The starting design was a 94-residue minibinder against a nucleotidyltransferase domain-containing protein from Ideonella.

Target sequence: MPRRPTGRTWSSRSRSRRWMPARAPPEAMDPTELRALVEGLRQTHGAHTALLYGSLADGSAGPESDIDLALFAPIAQVRRDARWHQGRALDVFVHPETVLAEPSAEQLYLRGAQVLAQRGDEATRFLAQLEALHAKGPQPLAPDEAQALRVWVAKMLQRLRRGDAEGDYRRHWLLMMALEDYFALRTLWYPGPKKALAWMAREAPDHHVLCAAALRPGASDEAIAAWMATVIEDASATPIRPADPA

Starting design: SKEEKILAELKKQMEELKPKVTSQELKNKYALLELKYAKAESMVAELNSMADDMDFEKERAEINIMIIKRKITNFIKEVEKFAEKVKAEQERRN

Here is the predicted structure of the unmutated complex.
């Protein structure tokens, strides 16, 4: 499992955009146009199931928002069909149909997808299974992995106090890794930085205050150390396992 | 690399199991194992890339390598359990 931000997946590069222009085209795509596009793509790829995700599915789309589609077909390997469609990037991934039977963590980005077509109820059941997988949480770090991360953070805190460009680089590196580490050490799915910060603001506001303070330009070494202490705090000693985000 | 050799042997084991996979339930699980094998190949490629990482963050890369190797080990165990299920089903039919 790479520990990189979720923005590395092709399907997650779309950013929601909300606007209401007086004379511009609507933010959402015409449903008739979307249906026709999806039907053509299903025929091209031999797909029986189609999911819409990303900004068009969650209602945050703007006029240039990507069209993100997951198709499912009787194929052995994932295919990608990326092109331009009337001013929007169209990003289609065609998945083996066996994925519908047993989703893994790699499909969590499809949570909340809109079912545009399905064989029987396979997509509906797949999406329900994704919600259950999300609620269960990730596999915990092994104890020696968690300890190694805590030691690394402590070492980086010492190194950032150099007062030079190397120290400043270490500060940025540490801050970039720490948000993901916060979630990993608490056995929470890391949803990427935007959703992670929003989750913390709702579910762990005291931690969010520390994180936000550490992220500000010009944050003191003390502010960063306070946030890092929170990141590496033993979760079994001070549990912060609120109700799962819905 | 060592992990490349381990995956090659695991692939050979999976190919030897494939003709013995006769029930639809086991066929579905075998197809999912093939998808996980492709993921494991990607993890090994990531391991090789990390071995070339800048010295500046080598210690962090070593932690990530440790986690990836554990996941590969878990996948090996999953294939071994599948092999046991195939053997048990084959013995029940004989």
């Amino acid at each position: 499992m790479p520990r990189r931000p979720t923005g590395r997946t092709w399907s997650s590069r779309s950013r929601s955009r909300r606007w209401m222009p007086a004379r511009a085209p609507p933010e959402a795509m015409d449903p008739t146009e979307l249906r026709a596009l999806v039907e053509g793509l299903r025929q091209t790829h031999g797909a029986h199931t189609a999911l819409l995700y990303g900004s068009l599915a969650d209602g945050s789309a703007g006029p240039e928002s990507d069209i993100d589609l997951a198709l499912f077909a009787p194929i052995a390997q994932v295919r990608r069909d990326a092109r331009w469609h009337q001013g929007r990037a169209l990003d289609v991934f065609v998945h083996p149909e066996t994925v519908l039977a047993e989703p893994s963590a790699e499909q969590l980005y499809l949570r909340g997808a809109q079912v545009l077509a399905q064989r029987g109820d396979e997509a509906t059941r797949f999406l329900a299974q994704l919600e259950a997988l999300h609620a269960k949480g990730p596999q915990p770090l092994a104890p020696d992995e968690a300890q190694a991360l805590r030691v690394w953070v402590a070492k980086m805190l010492q190194r950032l106090r150099r007062g030079d460009a190397e120290g400043d680089y270490r500060r940025h590196w540490l801050l970039m890794m720490a948000l993901e580490d916060y979630f990993a050490l608490r056995t929470l799915w890391y949803p990427g930085p935007k959703k992670a910060l929003a989750w913390m603001a709702r579910e762990a506001p005291d931690h969010h205050v520390l994180c936000a303070a550490a992220l500000r330009p010009g944050a003191s070494d003390e502010a960063i150390a306070a946030w890092m202490a929170t990141v590496i705090e033993d979760a079994s000693a001070t549990p912060i396992r609120p109700a799962d985000p819905a | 690399s060592k992990e490349e050799k381990i995956l090659a042997e695991l692939k050979k084991q999976m190919e030897e199991l494939k003709p013995k996979v006769t029930s639809q339930e086991l066929k579905n699980k075998y197809a999912l194992l093939e998808l996980k094998y492709a993921k494991a190949e990607s993890m090994v490629a990531e391991l090789n890339s990390m071995a070339d990482d800048m010295d500046f963050e080598k210690e962090r890369a070593e932690i990530n390598i440790m986690i990836i190797k554990r996941k590969i080990t878990n996948f090996i165990k999953e294939v071994e359990k599948f092999a046991e299920k195939v053997k048990a089903e084959q013995e029940r039919r004989n």

The binder lay on the target with two helices. Helix 2 touched the target's Thr98, Glu102 and Glu106. Helix 3 ran from target Gln139 and Glu145, past Trp152, to Trp173 and Asp181, mixing hydrophobic packing with salt bridges. All structures and effects described here came from computation, not experiment.

## Variant 1: R60L

Binder Arg60, on helix 3, packed against target Trp152 and Met177 and formed a salt bridge with Asp181. R60L scored below the starting design and was dropped. It could not be placed reliably on the target. Leucine offers a greasy surface but no charge, so losing the Asp181 pairing was a likely cause.

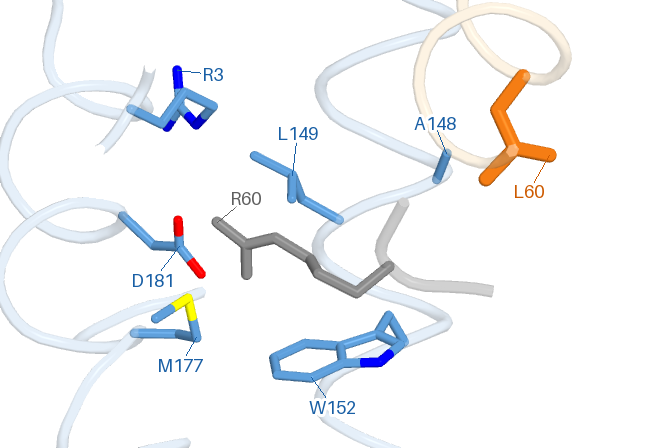
R60L laid onto the starting pose near Trp152, Met177 and Asp181, with the old side chain gray, the new one orange and target residues blue. Each close-up shows one of several predicted models, with close polar atoms joined by dashes; the description keeps to bonds found in a majority of the models.

## Variant 2: L35R

Leu35, on binder helix 2, only grazed target Ala76, Pro96, Thr98 and Val99. L35R was predicted to bind better and became the running best. The arginine packed on Val99 and hydrogen-bonded to the target backbone at Glu102, while binder Asn28 picked up target Ala101. Its reach and polar tip probably outweighed a few packing contacts lost elsewhere.

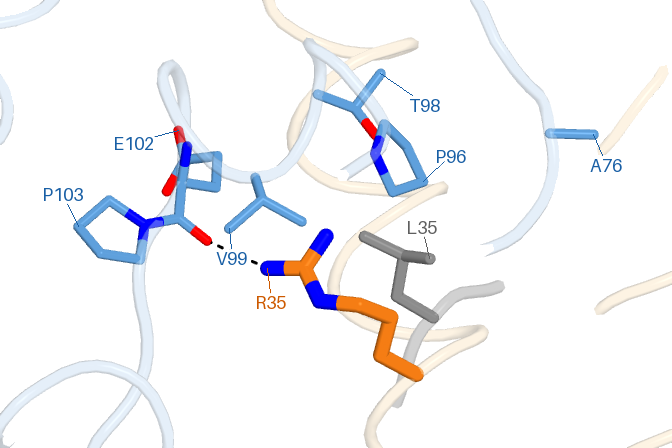
L35R with target Thr98, Val99 and Glu102.

## Variant 3: K71Q

Binder Lys71, on helix 3, had no lasting contact with the target. K71Q was predicted to be harmless but no help, and was not kept. The glutamine found no steady partner either.

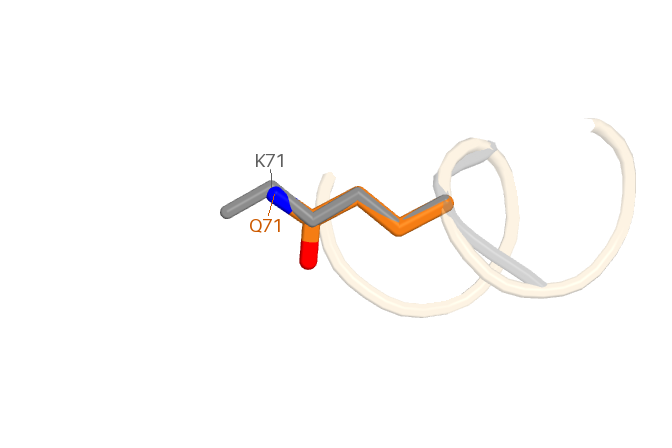
K71Q, with no target residue near enough to draw.

## Variant 4: N28K+K29E

On binder helix 2, Asn28 rested on target Ala101 and Lys29 formed a salt bridge with target Glu102. The pair scored far below the running best, and its placement was uncertain. Glutamate at 29 would face a like charge, a plausible cause, though neither change was tried alone.

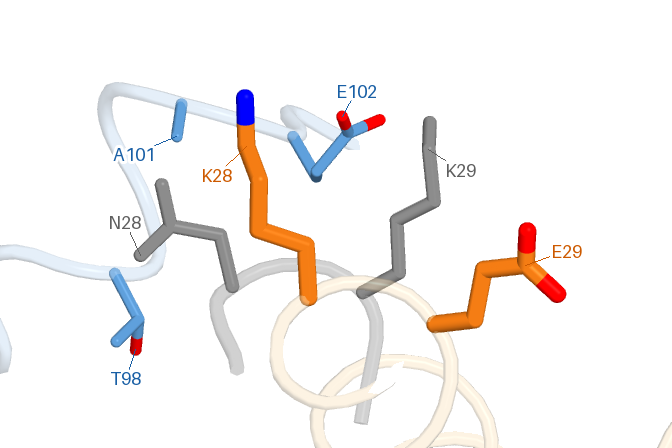
N28K+K29E with target Thr98, Ala101 and Glu102.

## Variant 5: R35N

Binder Arg35 touched target Val99 and the Glu102 backbone. R35N gave a poorer predicted binder, with no dependable pose. Asparagine can donate hydrogen bonds but, like the original leucine, is probably too short to make both contacts.

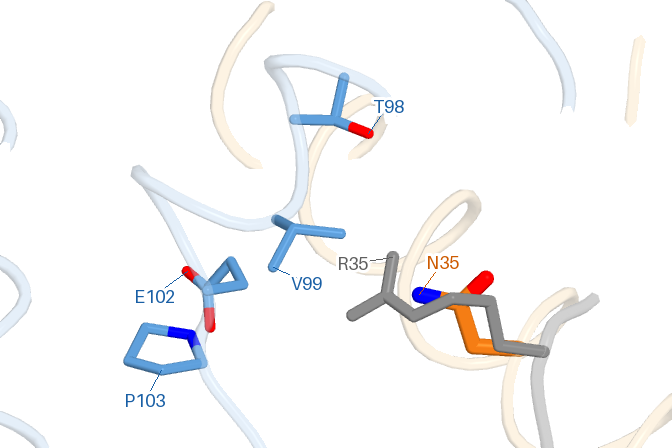
R35N with target Val99, Glu102 and Pro103.

## Variant 6: N28F

Binder Asn28 lay against target Ala101. N28F was expected to hurt. The ring covered both Thr98 and Ala101, but binder Lys29 and Arg35 lost their bonds to target Glu102, and binder Ala31 left Thr98. The added bulk seemed to unseat its neighbours.

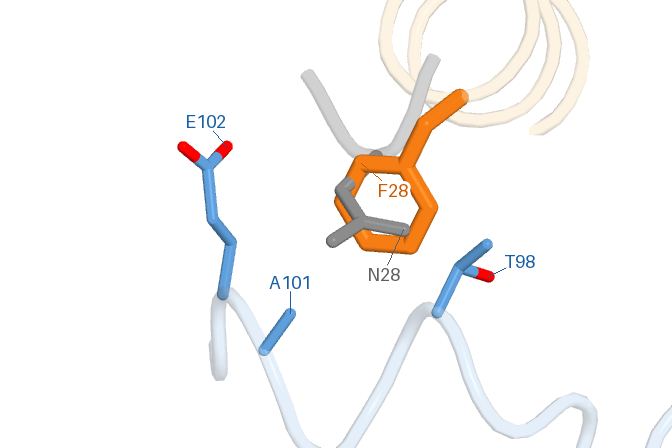
N28F with target Thr98, Ala101 and Glu102.

## Variant 7: E57K

Glu57, on binder helix 3, packed against target Met156 and Trp173 and paired with Arg170. With E57K, predicted binding was worse and no trustworthy pose emerged. The reversed charge probably turned attraction to Arg170 into repulsion.

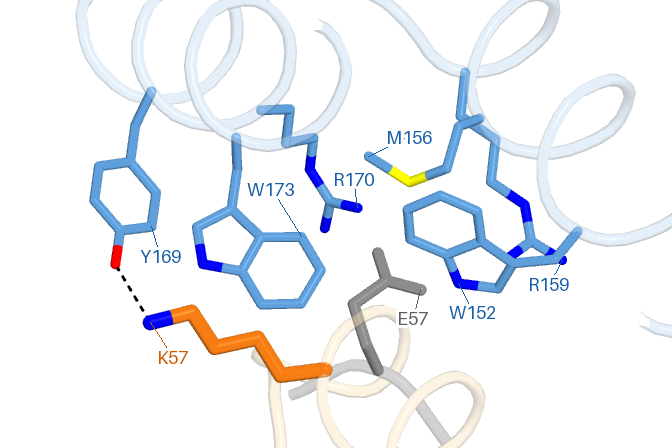
E57K with target Met156, Arg170 and Trp173.

## Variant 8: S42D

Ser42, on binder helix 2, made no steady target contact. S42D was predicted to be helpful and joined L35R in the running best. The aspartate did not engage the target either, although binder Lys39 regained its packing on target Glu106. Any benefit was presumably indirect.

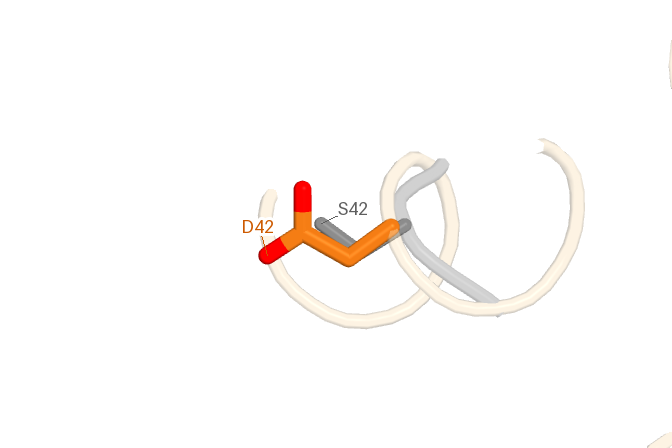
S42D, with no target residue within drawing range.

## Variant 9: F56Y

Phe56, on binder helix 3, sat against target Tyr169 and Arg170. F56Y scored below the running best. Tyrosine kept only Tyr169, and binder Glu57 lost target Met156. The extra hydroxyl gained no hydrogen bond and may have shifted the ring.

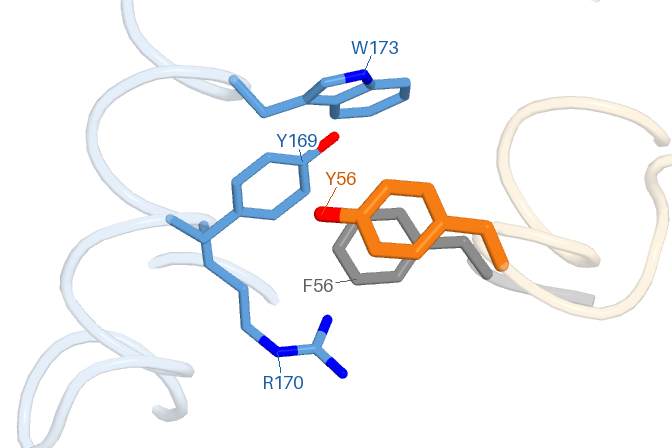
F56Y with target Tyr169, Arg170 and Trp173.

## Variant 10: E57K

E57K was tried again, now with Asp42 present and binder Glu57 also hydrogen-bonding to target Trp152. This time it was predicted to bind far worse, again without a reliable pose. Lysine could replace neither that hydrogen bond nor the Arg170 salt bridge, which may explain the larger drop.

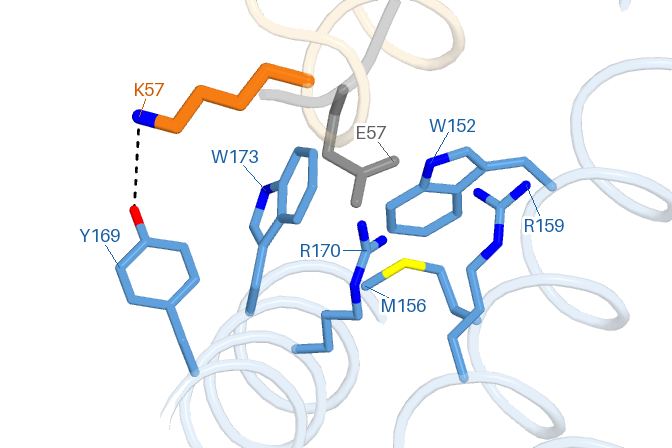
E57K with target Trp152, Met156, Arg170 and Trp173.

## Variant 11: M66I+R70N

Binder Met66 and Arg70, on helix 3, both packed on target Glu145. Arg70 also formed a salt bridge with it and a hydrogen bond to target Gln139. Together the changes were predicted to be harmful. Isoleucine only brushed Glu145, while asparagine packed on it and hydrogen-bonded to it but missed Gln139. The lost charge and reach at 70 may have mattered, but either change could have contributed.

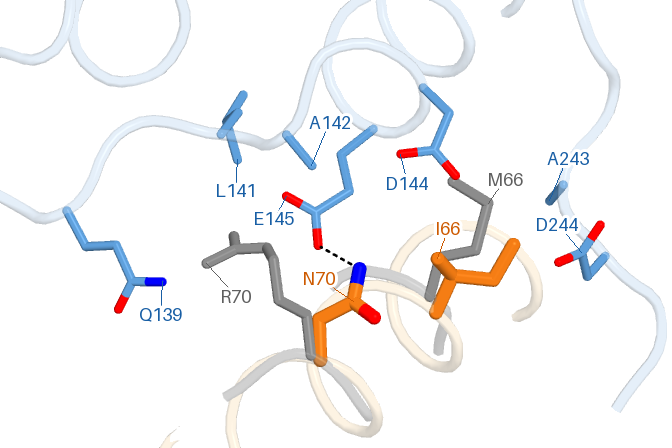
M66I+R70N with target Gln139, Asp144 and Glu145.

## Variant 12: L32Q

Leu32, on binder helix 2, leaned on target Glu102. L32Q was a poorer predicted binder. Glutamine kept that contact and added hydrogen bonds to the target backbone at Glu102 and Pro103, but binder Lys29 lost its salt bridge. The new bonds apparently did not make up for it.

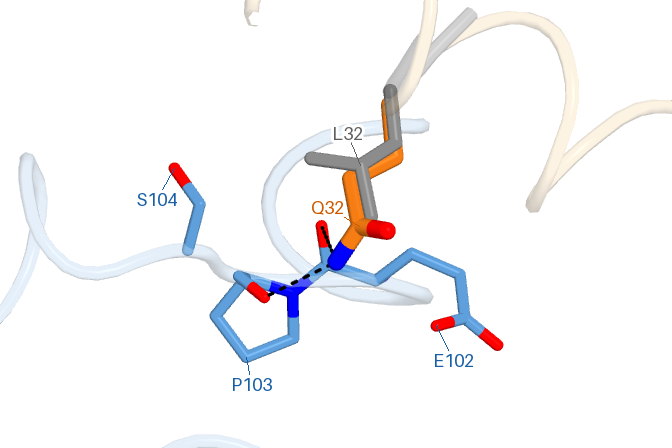
L32Q with target Glu102, Pro103 and Ser104.

## Variant 13: R60M+I67V

Binder Arg60 now lay among target Leu149, Trp152, Trp173 and Met177, still paired with Asp181. Binder Ile67 packed on target Leu141 and Glu145. This variant was expected to hurt badly, and its pose was unresolved. As with R60L, the charge facing Asp181 was gone, though the smaller valine may have added to the loss.

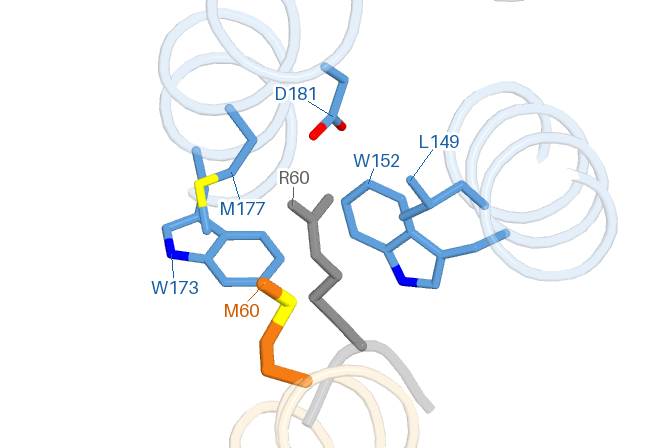
R60M laid onto the earlier design's pose, with target Trp152, Trp173, Met177 and Asp181.

## Variant 14: E57F+M66I

Binder Glu57 touched target Trp152, Met156, Arg170 and Trp173, and binder Met66 touched target Glu145. The combination scored below the running best. Isoleucine still packed on Glu145, but phenylalanine kept only Trp173. Binder Phe56 gained packing, while Arg60 lost target Leu149. The missing polar bonds at 57 were the likelier cause, although this variant did not isolate them.

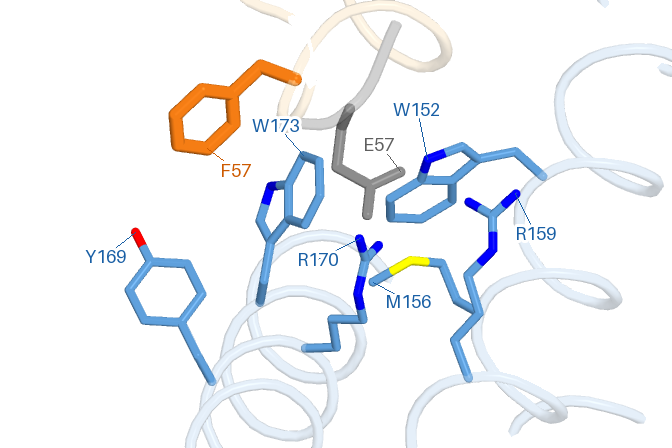
E57F with target Trp152, Arg170 and Trp173.

## Variant 15: N28Q+E59A

Binder Asn28 touched target Ala101, and Glu59, on binder helix 3, formed salt bridges with target Lys155 and Arg159. The variant was a much poorer predicted binder and could not be positioned with confidence. Alanine can make neither bridge, a likely cost, but the glutamine's share was unknown.

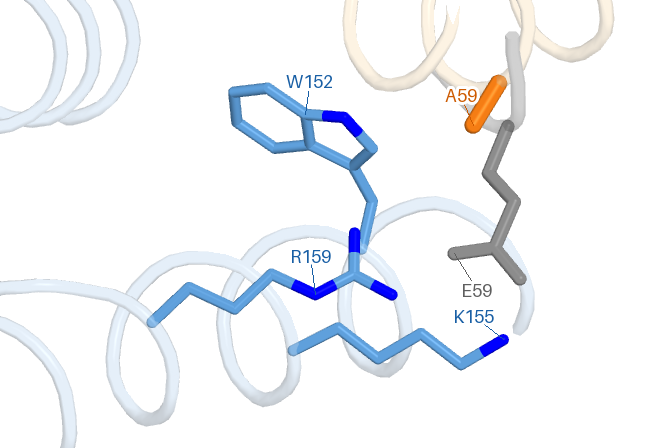
E59A with target Trp152, Lys155 and Arg159.

## Variant 16: E59S

Binder Glu59, paired with target Lys155 and Arg159, was next changed alone. E59S was predicted to bind worse. Serine made a hydrogen bond to Lys155, and binder Arg60 slipped off target Leu149. A neutral hydroxyl seemed a weak substitute for a carboxylate facing two positive charges.

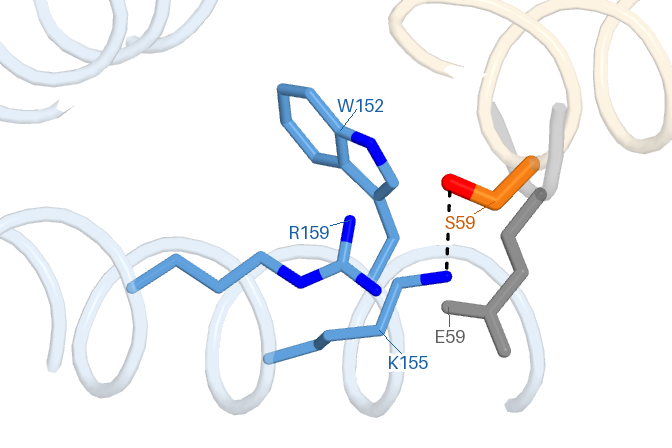
E59S with target Trp152, Lys155 and Arg159.

## Variant 17: E57Y

Binder Glu57 bonded to target Trp152 and Arg170 and packed on Met156 and Trp173. E57Y was expected to hurt. Tyrosine packed on Trp173 and hydrogen-bonded to target Tyr169. Binder Phe56 gained contacts, while Lys39 and Arg60 lost some. Every replacement at 57 gave up the Arg170 salt bridge, suggesting that the negative charge counted for more than aromatic packing.

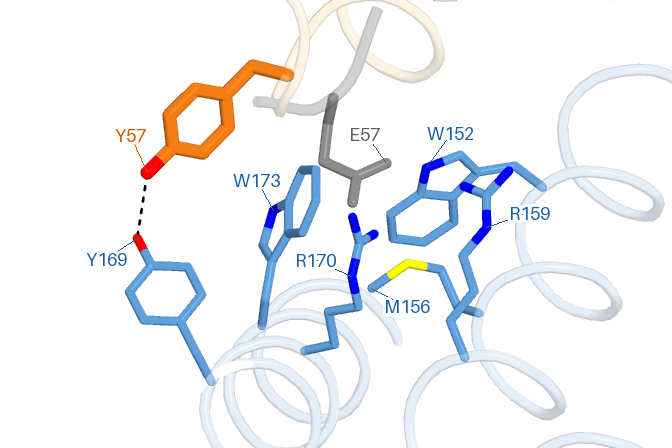
E57Y with target Tyr169, Arg170 and Trp173.

## Variant 18: E62K+K71Q

On binder helix 3, Glu62 had no stable target contact and Lys71 only skimmed target Gln139. The pair scored far above the running best and was kept. Neither new side chain made a firm contact. Binder Phe56, however, left target Tyr169 for Met156 and a backbone hydrogen bond with Trp152, and binder Glu59 gained packing on Trp152. Binder Lys39 and Glu57 each lost a packing contact. K71Q alone had been neutral in an earlier design, which hinted at E62K, but that change was never isolated and the contacts did not explain how it might act.

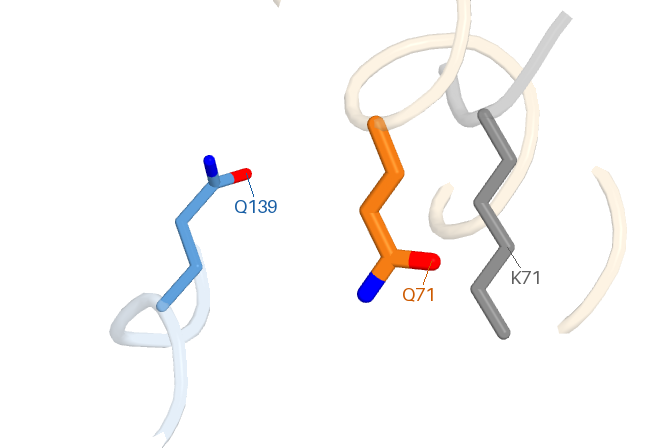
K71Q with target Gln139.

## The final design

The best design carried L35R+S42D+E62K+K71Q. It was predicted to bind far better than the start, with a confidently modelled interface.

Final sequence: SKEEKILAELKKQMEELKPKVTSQELKNKYALLERKYAKAEDMVAELNSMADDMDFEKERAKINIMIIKRQITNFIKEVEKFAEKVKAEQERRN

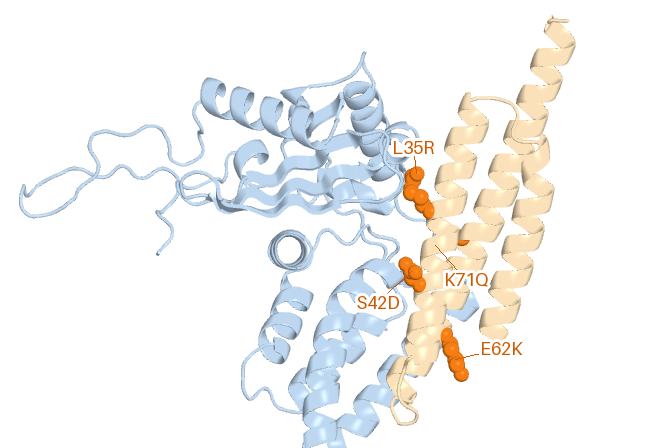
The final complex, with the target pale blue, the binder pale orange and side chains that differ from the start as orange spheres.

The predictions favored a binder that surrounds the target's hydrophobic patch at Trp152 and Trp173 with matching charges. On binder helix 3, that meant arginine at 60 for target Asp181, glutamate at 57 for Arg170 and glutamate at 59 for Lys155. Phenylalanine was preferred to tyrosine at 56. Binder Ile63 and Ile67 supplied packing and Arg70 held target Gln139 and Glu145, though none of these three was tested alone.

On helix 2, the predictions favored a long arginine at 35 reaching the target backbone, leucine at 32 and no bulky ring at 28, leaving binder Lys29 paired with target Glu102. They went against removing or reversing paired charges, and against extra packing or hydrogen bonds gained at the cost of a salt bridge. Changes with little direct contact, aspartate at 42 and lysine at 62 together with glutamine at 71, were also favored, for reasons that remained unclear.